Q: The target is a Brix domain-containing ribosomal biogenesis protein from unclassified Candidatus Micrarchaeota.

Target sequence: MLFVTTSRKPGALTRKLSRWMGRFLGDCDNRGKSPLGDMVERARKKGYKRLLLVYEKNGNPAELVFYEGDWLEPSVAIDGIRWNETKGKRVPHAAFVQAMDEAGEKIAELFALEEPEGGAVKIKASADRISFEYEGESVGPVLKTRLVENGGTTVD

Starting minibinder: SPEDMTDEELKAEFEGYLAQLRELVENGASEDEISALVSEINNRYLYFPSLEDYFEVVEEIIQ

Folding the sequences together gives this model.
């Protein structure tokens, strides 16, 4: 389970992506101007050990970064997003990663989700793409992605 | 519980929160106070994708 938030002072699209992912990963909270340490404490109080943060560039979601005691590697750069209409369809509050290749296996380790016994959102992860599926249908956005291995410093 | 409410009931309740949020912004409430109300809204309605249009109105109010 992951606690989802964003960089500070996020734009609307960044908050939208964080809400989408929080629905099935566990939880999502508004960042505002709060420093990372405050967000880590909120996550800890709710029982989460790992955070997913959606960072932005020029007002758009640009990176998924994972934090558990320190920044985890790799991070996931977002090079593009195509939103899909999902109005009216509820998804379960559970997810797992289906790794499509070796890069997808690294993404699966970052999410650290076990496949639940019941219904779940399938996060399809590959070297250049993350997408979401439920009951054989594409749900949510399709993210054009790439792994960033060099450990660039993500500033709070 | 939100899980026991119809979409129409959830939307009506959310509109009440939007009115509260508009009032805070119009009255020049602190960023901490606005952020707290946004967090309350998220905690209540996160799991209802049918309400995403209402979250977009939240964004319009606080931008």
């Amino acid at each position: 389970m992951l606690f989802v938030t964003t960089s500070r002072k996020p734009g609307a699209l960044t908050r939208k992506l964080s809400r989408w992912m929080g629905r099935f990963l566990g939880d999502c909270d508004n960042r505002g101007k709060s420093p990372l340490g405050d967000m880590v404490e909120r996550a800890r109080k709710k029982g989460y050990k790992r955070l997913l943060l959606v960072y932005e560039k020029n007002g758009n979601p640009a990176e998924l970064v994972f934090y558990e005691g320190d920044w985890l590697e790799p991070s996931v750069a977002i090079d593009g997003i195509r939103w899909n209409e999902t109005k009216g369809k509820r998804v379960p509050h559970a997810a797992f990663v289906q790794a499509m290749d070796e890069a997808g296996e690294k993404i699966a380790e970052l999410f650290a989700l076990e496949e639940p016994e019941g219904g779940a959102v399938k996060i399809k992860a590959s070297a250049d793409r993350i997408s979401f599926e439920y009951e054989g249908e594409s749900v949510g956005p399709v993210l054009k992605t790439r792994l960033v291995e060099n450990g660039g410093t993500t500033v709070d | 519980s939100p899980e026991d409410m119809t979409d129409e009931e959830l939307k009506a309740e959310f509109e009440g929160y939007l009115a509260q949020l508009r009032e805070l912004v119009e009255n020049g409430a602190s960023e901490d106070e606005i952020s707290a109300l946004v967090s309350e809204i998220n905690n209540r309605y996160l799991y209802f994708p049918s309400l995403e249009d209402y979250f977009e109105v939240v964004e319009e109010i606080i931008q």

A: All structures and binding effects here come from modelling and have not been tested experimentally.

Q: With the starting binder as the reference, is F55H a favourable change?

A: No, it is predicted to be strongly unfavourable. Phe55, in the binder's third helix, rests against the target's Arg19, and with histidine no reliable binding pose emerges. A smaller, more polar ring probably covers the arginine less well.

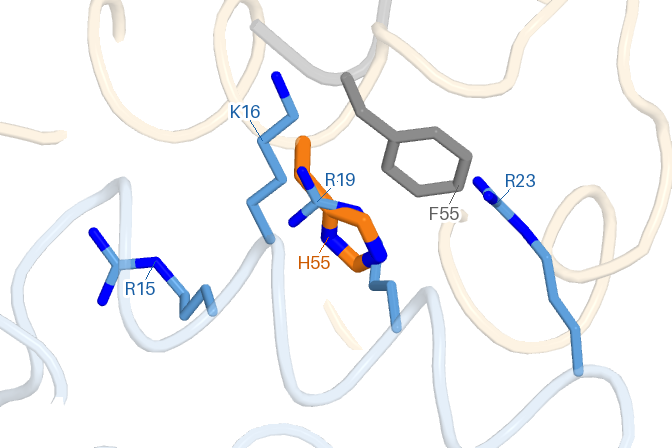
F55H laid onto the earlier pose near target Arg15, Lys16, Arg19 and Arg23, with the old side chain gray, the new one orange and target residues blue. Throughout, dashed lines are the polar contacts of just the one model drawn; the text follows the consensus of the predictions, so the two can differ.

Q: With E59Y, is binding tightened or loosened?

A: Seemingly neither, in the model, so Glu59 stays. This third-helix residue forms salt bridges with the target's Arg15 and Arg19, whereas tyrosine only leans on Arg15. The binder's Glu56 takes over those bridges, which may compensate.

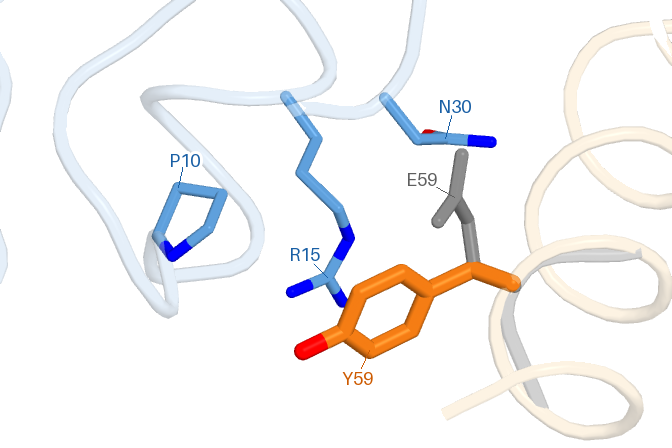
E59Y near target Pro10, Arg15 and Asn30, with the old binder laid onto the new pose.

Q: Would L46I with S50L help or hurt?

A: Hurt badly, by prediction. The binder's loop residue Leu46 lies against the target's Arg19, Arg23, Asp27 and Cys28, while Ser50, in the third helix, grazes target Gly88. The mutant has no dependable pose, and either replacement could be responsible.

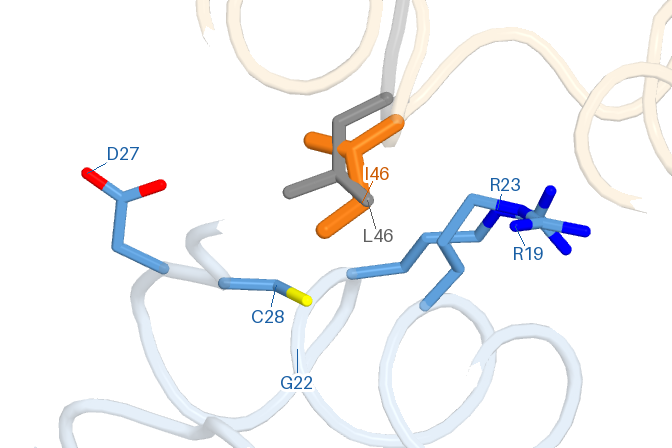
L46I laid onto the earlier pose near target Arg19, Gly22, Arg23, Asp27 and Cys28.

Q: Is S35E favourable?

A: Yes, the predicted gain is large, and this becomes the reference. Ser35, in the binder's second helix, hydrogen-bonds to the target's Asn30. Glutamate keeps that bond and adds a salt bridge to target Arg15. Its reach and negative charge plausibly suit this basic surface.

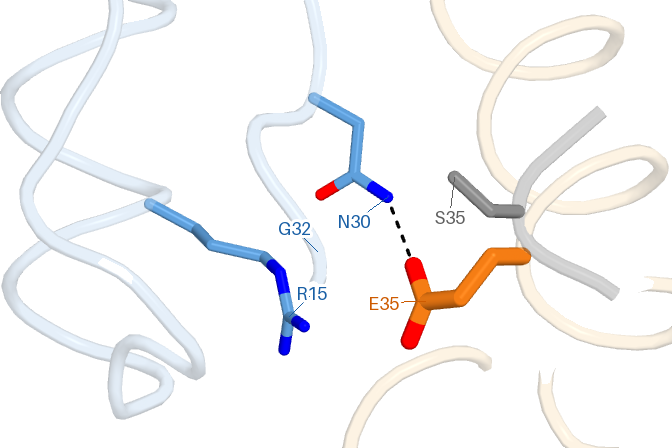
S35E beside target Arg15, Asn30 and Gly32.

Q: Do Y47N and Y54Q together tighten or loosen binding?

A: They loosen it greatly, by the look of the model. The binder's loop residue Tyr47 lies against the target's Arg23 and His93 and hydrogen-bonds to the Gly26 backbone. Asparagine holds only His93. Binder position 54, in the third helix, makes no lasting contact either way. Losing the ring at 47 may matter, but the replacements are not separated.

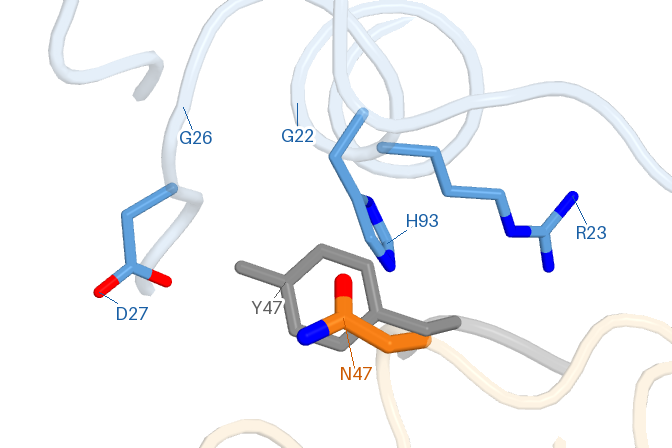
Y47N among target Gly22, Arg23, Gly26, Asp27 and His93.

Q: Would N42Q help or hurt?

A: It is predicted to help, and joins the reference. Asn42, in the binder's second helix, hydrogen-bonds to the backbone of target Cys28. Glutamine, one carbon longer, keeps this bond and also reaches target Arg19. That may outweigh the loss of binder Glu35's bridge to Arg15.

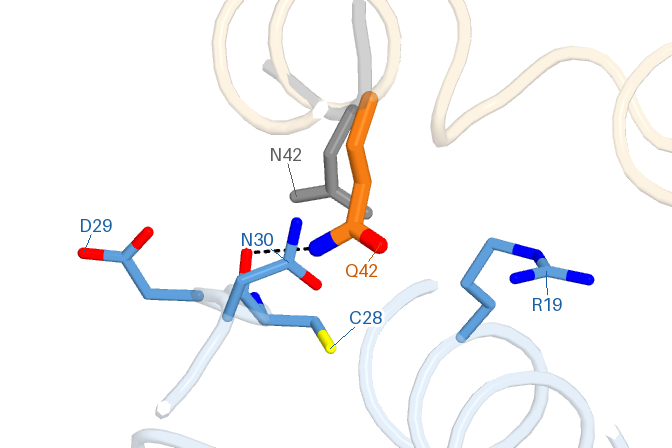
N42Q beside target Arg19, Cys28, Asp29 and Asn30.

Q: Is L10W a favourable replacement?

A: No, it is computed to be very unfavourable. Leu10, in the binder's first helix, only brushes the target's Arg90, and tryptophan finds no lasting contact. Binder Gln42 loses its bond to target Cys28, and binder Glu56 its bridge to target Lys16, so the bulky ring may disturb the binder's own helices.

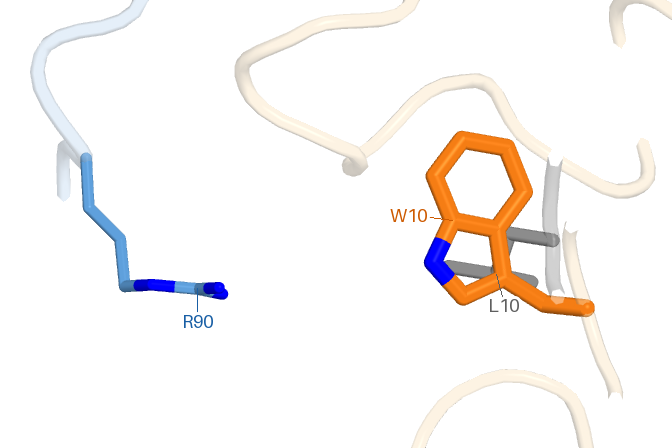
L10W with target Arg90.

Q: With Y47F, is binding tighter or looser?

A: Apparently neither, as modelled, and tyrosine is retained. Phenylalanine in the binder's loop still sits against the target's Arg23 and His93, but lacks the hydroxyl to bond with Gly26. In this arrangement the ring seems sufficient.

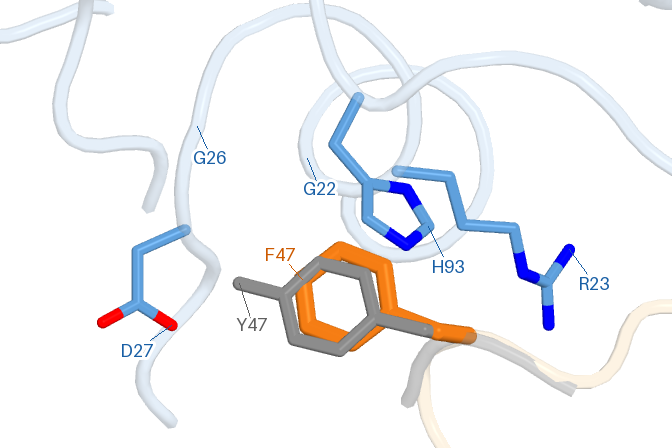
Y47F among target Gly22, Arg23, Gly26, Asp27 and His93.

Q: Would E52L help or hurt the interaction?

A: The prediction is that it hurts severely. Glu52, in the binder's third helix, touches the target's Lys16 and forms salt bridges with Arg19 and Arg23. With leucine there is no credible pose, presumably because a hydrocarbon cannot balance those positive charges.

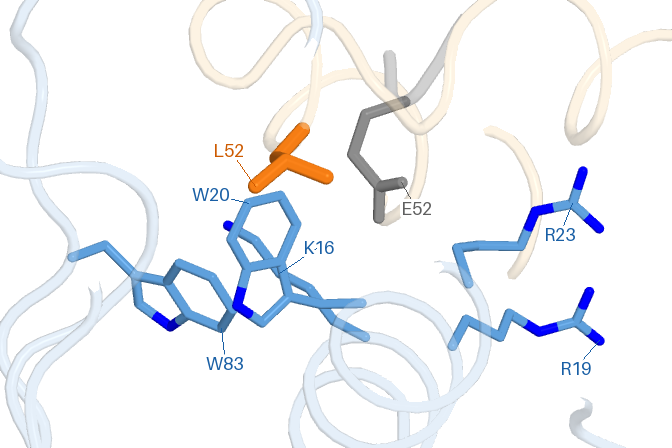
E52L near target Lys16, Arg19, Trp20, Arg23 and Trp83.

Q: Is P49I favourable?

A: No, it is expected to be much worse. Pro49, at the start of the binder's third helix, nestles against the target's Gly88 and Arg90. Isoleucine keeps no stable contact, and the binder shifts position. Proline's rigidity may set the shape of this corner.

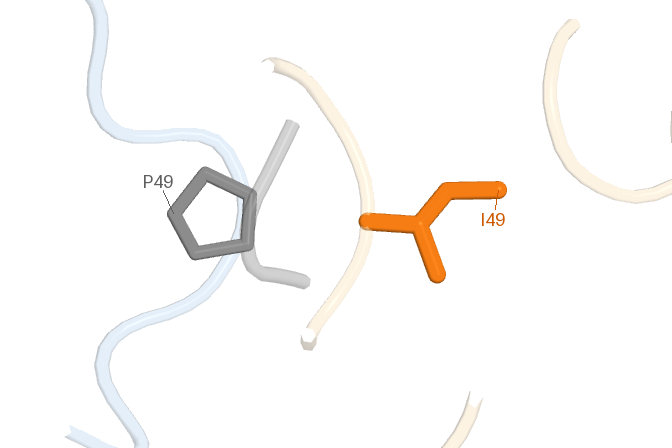
P49I, with the old binder laid onto the new pose.

Q: Does Q42H tighten or loosen binding?

A: It loosens it, going by the prediction, so glutamine stays. Histidine in the binder's second helix preserves the contact with target Arg19 and the bond to Cys28, and also touches Asp29. Binder Glu35 regains its bridge to target Arg15, while binder Glu56 loses its bridge to target Lys16. These contacts do not readily explain the decline.

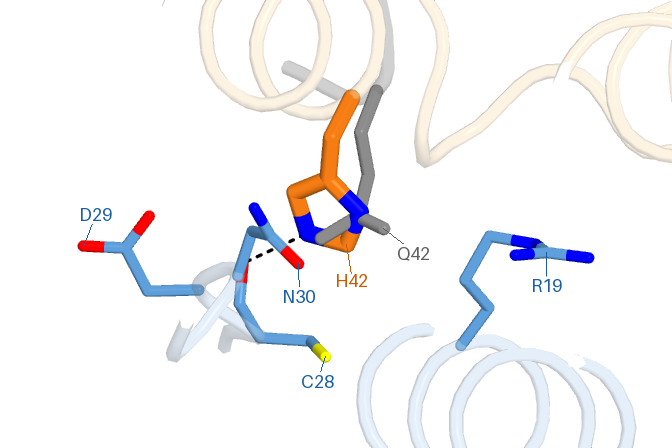
Q42H beside target Arg19, Cys28, Asp29 and Asn30.

Q: Would L46G with S50E help or hurt?

A: Help, according to the model, and both enter the reference. Glycine gives up leucine's side-chain contacts in the binder's loop, and its backbone bonds to target Arg19 instead of Arg23. Binder Glu50 forms a salt bridge with target Arg90, where serine only skimmed Gly88.

The surroundings rearrange too. Binder Tyr47 leaves the target's Gly26 and His93 to settle among Lys16, Arg19, Trp20, Arg23 and Trp83. Binder Glu3 now engages target Arg23, Arg90 and His93, while binder Gln42 releases Cys28. Glycine may allow the movement and glutamate may anchor it, but neither can be credited alone.

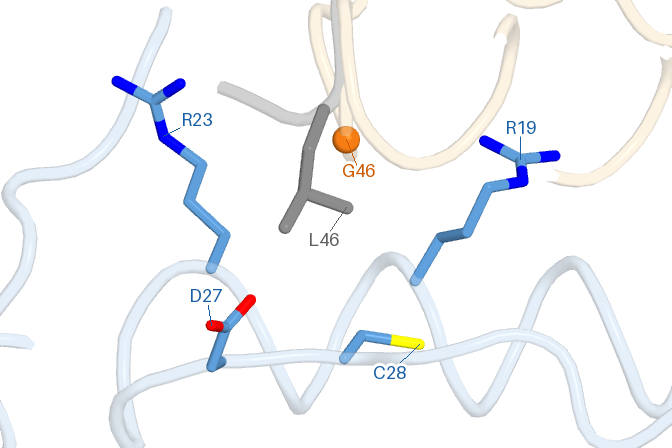
L46G near target Arg19, Arg23, Asp27 and Cys28.

Q: On this reference, is Y47F favourable?

A: No, here it is predicted to be highly unfavourable. Phenylalanine leaves tyrosine's site by the target's Trp20 and Trp83 and lies against Gly22, Arg23 and His93. Binder Glu3 also loses its links to target Arg23, Arg90 and His93. The hydroxyl, dispensable earlier, seems to matter for the rearranged loop.

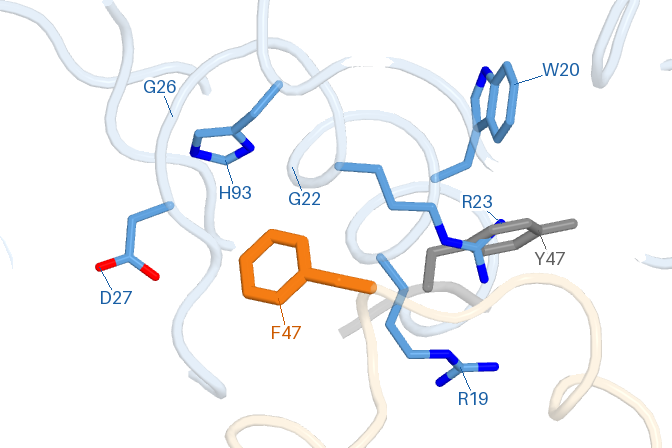
Y47F among target Arg19, Trp20, Gly22, Arg23, Gly26, Asp27 and His93.

Q: With E52D, is binding tightened or loosened?

A: Loosened considerably, as computed. Aspartate in the binder's third helix pairs with target Arg23 instead of Arg19, and binder Glu3 loses its hold on Arg23, Arg90 and His93. Taken with the leucine mutant, this suggests that position 52 needs glutamate's length as well as its charge.

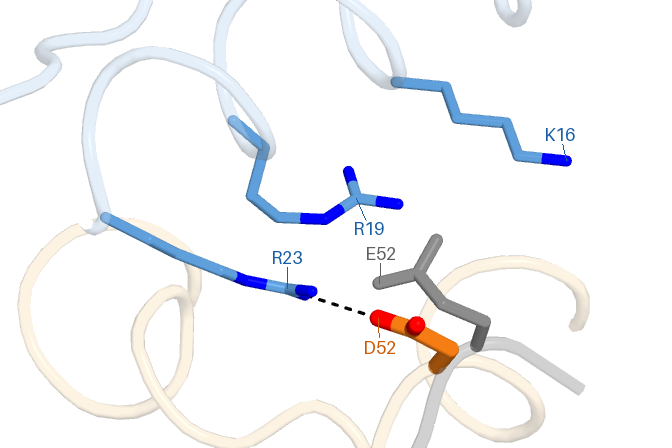
E52D near target Lys16, Arg19 and Arg23.

Q: Would I62L help or hurt?

A: Neither, really, in the prediction, so isoleucine remains. Both side chains, at the end of the binder's third helix, make only glancing contact with the target's Arg15. Exchanging similar hydrocarbons at the rim probably matters little.

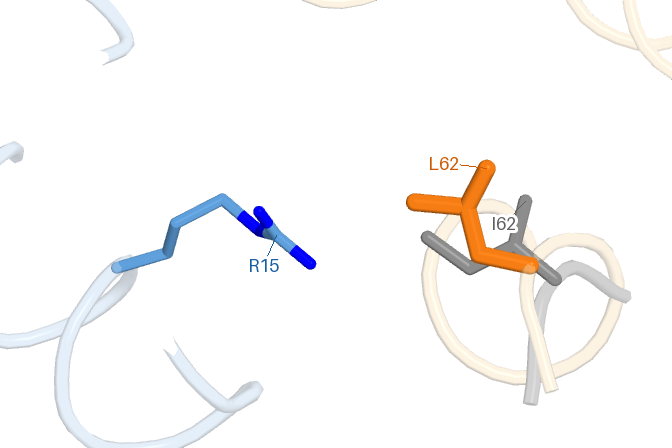
I62L with target Arg15.

Q: Is Y47R a favourable change?

A: No, the modelled loss is large. Arginine in the binder's loop abandons tyrosine's site and only brushes the target's Arg23 and His93, and binder Glu3's links disappear. A positive side chain is probably unwelcome beside target Lys16, Arg19 and Arg23.

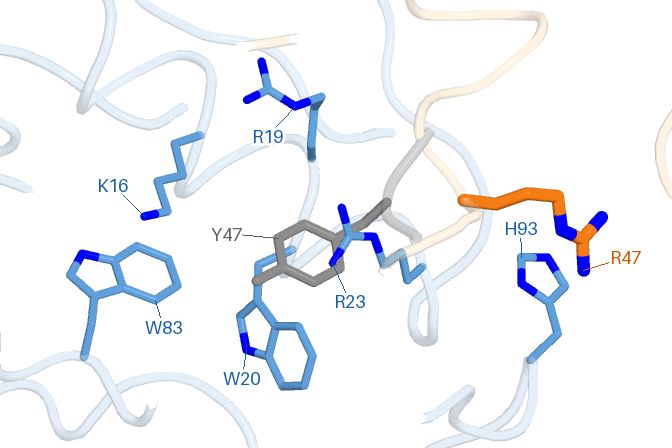
Y47R near target Lys16, Arg19, Trp20, Arg23, Trp83 and His93.

Q: Does E35A tighten or loosen binding?

A: It loosens it sharply, by the model's estimate. Glu35, in the binder's second helix, hydrogen-bonds to target Asn30, while alanine can do so only through its backbone. Binder Glu3's distant links vanish too, which the local change does not explain. Glutamate outperforms both serine and alanine, perhaps through reach and charge, even though this reference lacks its bridge to target Arg15.

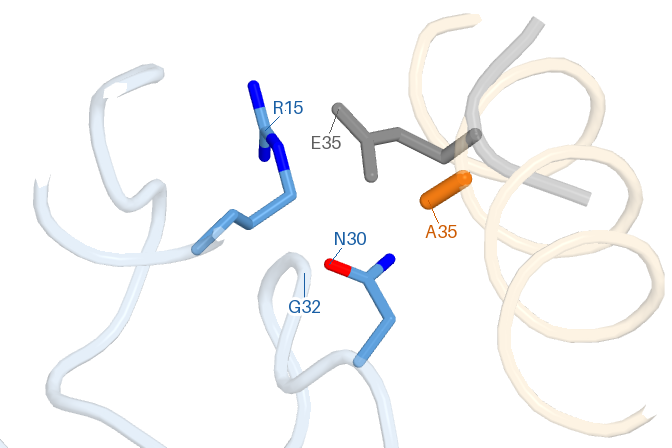
E35A beside target Arg15, Asn30 and Gly32.

Q: Which design is best overall?

A: The one carrying S35E, N42Q, L46G and S50E, which is predicted to bind far better than the starting binder.

Final sequence: SPEDMTDEELKAEFEGYLAQLRELVENGASEDEIEALVSEIQNRYGYFPELEDYFEVVEEIIQ

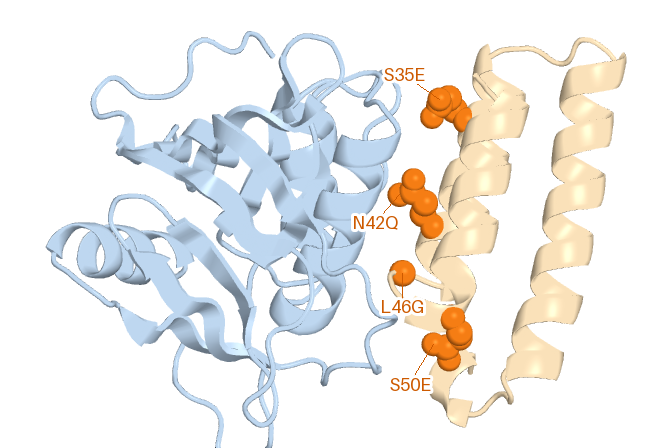
The whole final complex, with the target pale blue, the binder pale orange and side chains that differ from the start as orange spheres.

Q: What does this target want from a binder?

A: The predictions favour acidic side chains that can reach its many arginines and lysines. Binder Glu52 pairs with target Arg19, Glu50 with Arg90, and Glu3 with Arg23 and Arg90. Binder Glu31 and Asp32 meet target Lys33, and Glu59 meets Arg15, though it tolerates tyrosine. Near target Asn30, the preferred binder residues are glutamate at 35 and glutamine at 42.

They also favour well-placed rings on the binder: Phe55 against target Arg19, Pro49 against the loop from Gly88 to Arg90, and Tyr47 by Trp20 and Trp83, a placement that appears once Gly46 and Glu50 are both present.

In the binder, the predictions argue against shortening or neutralising Glu52, shrinking Glu35, putting histidine at 42 or 55, replacing Pro49 with isoleucine, or crowding position 10 with tryptophan. With the loop rearranged, they disfavour both a positive charge at 47 and the loss of its hydroxyl.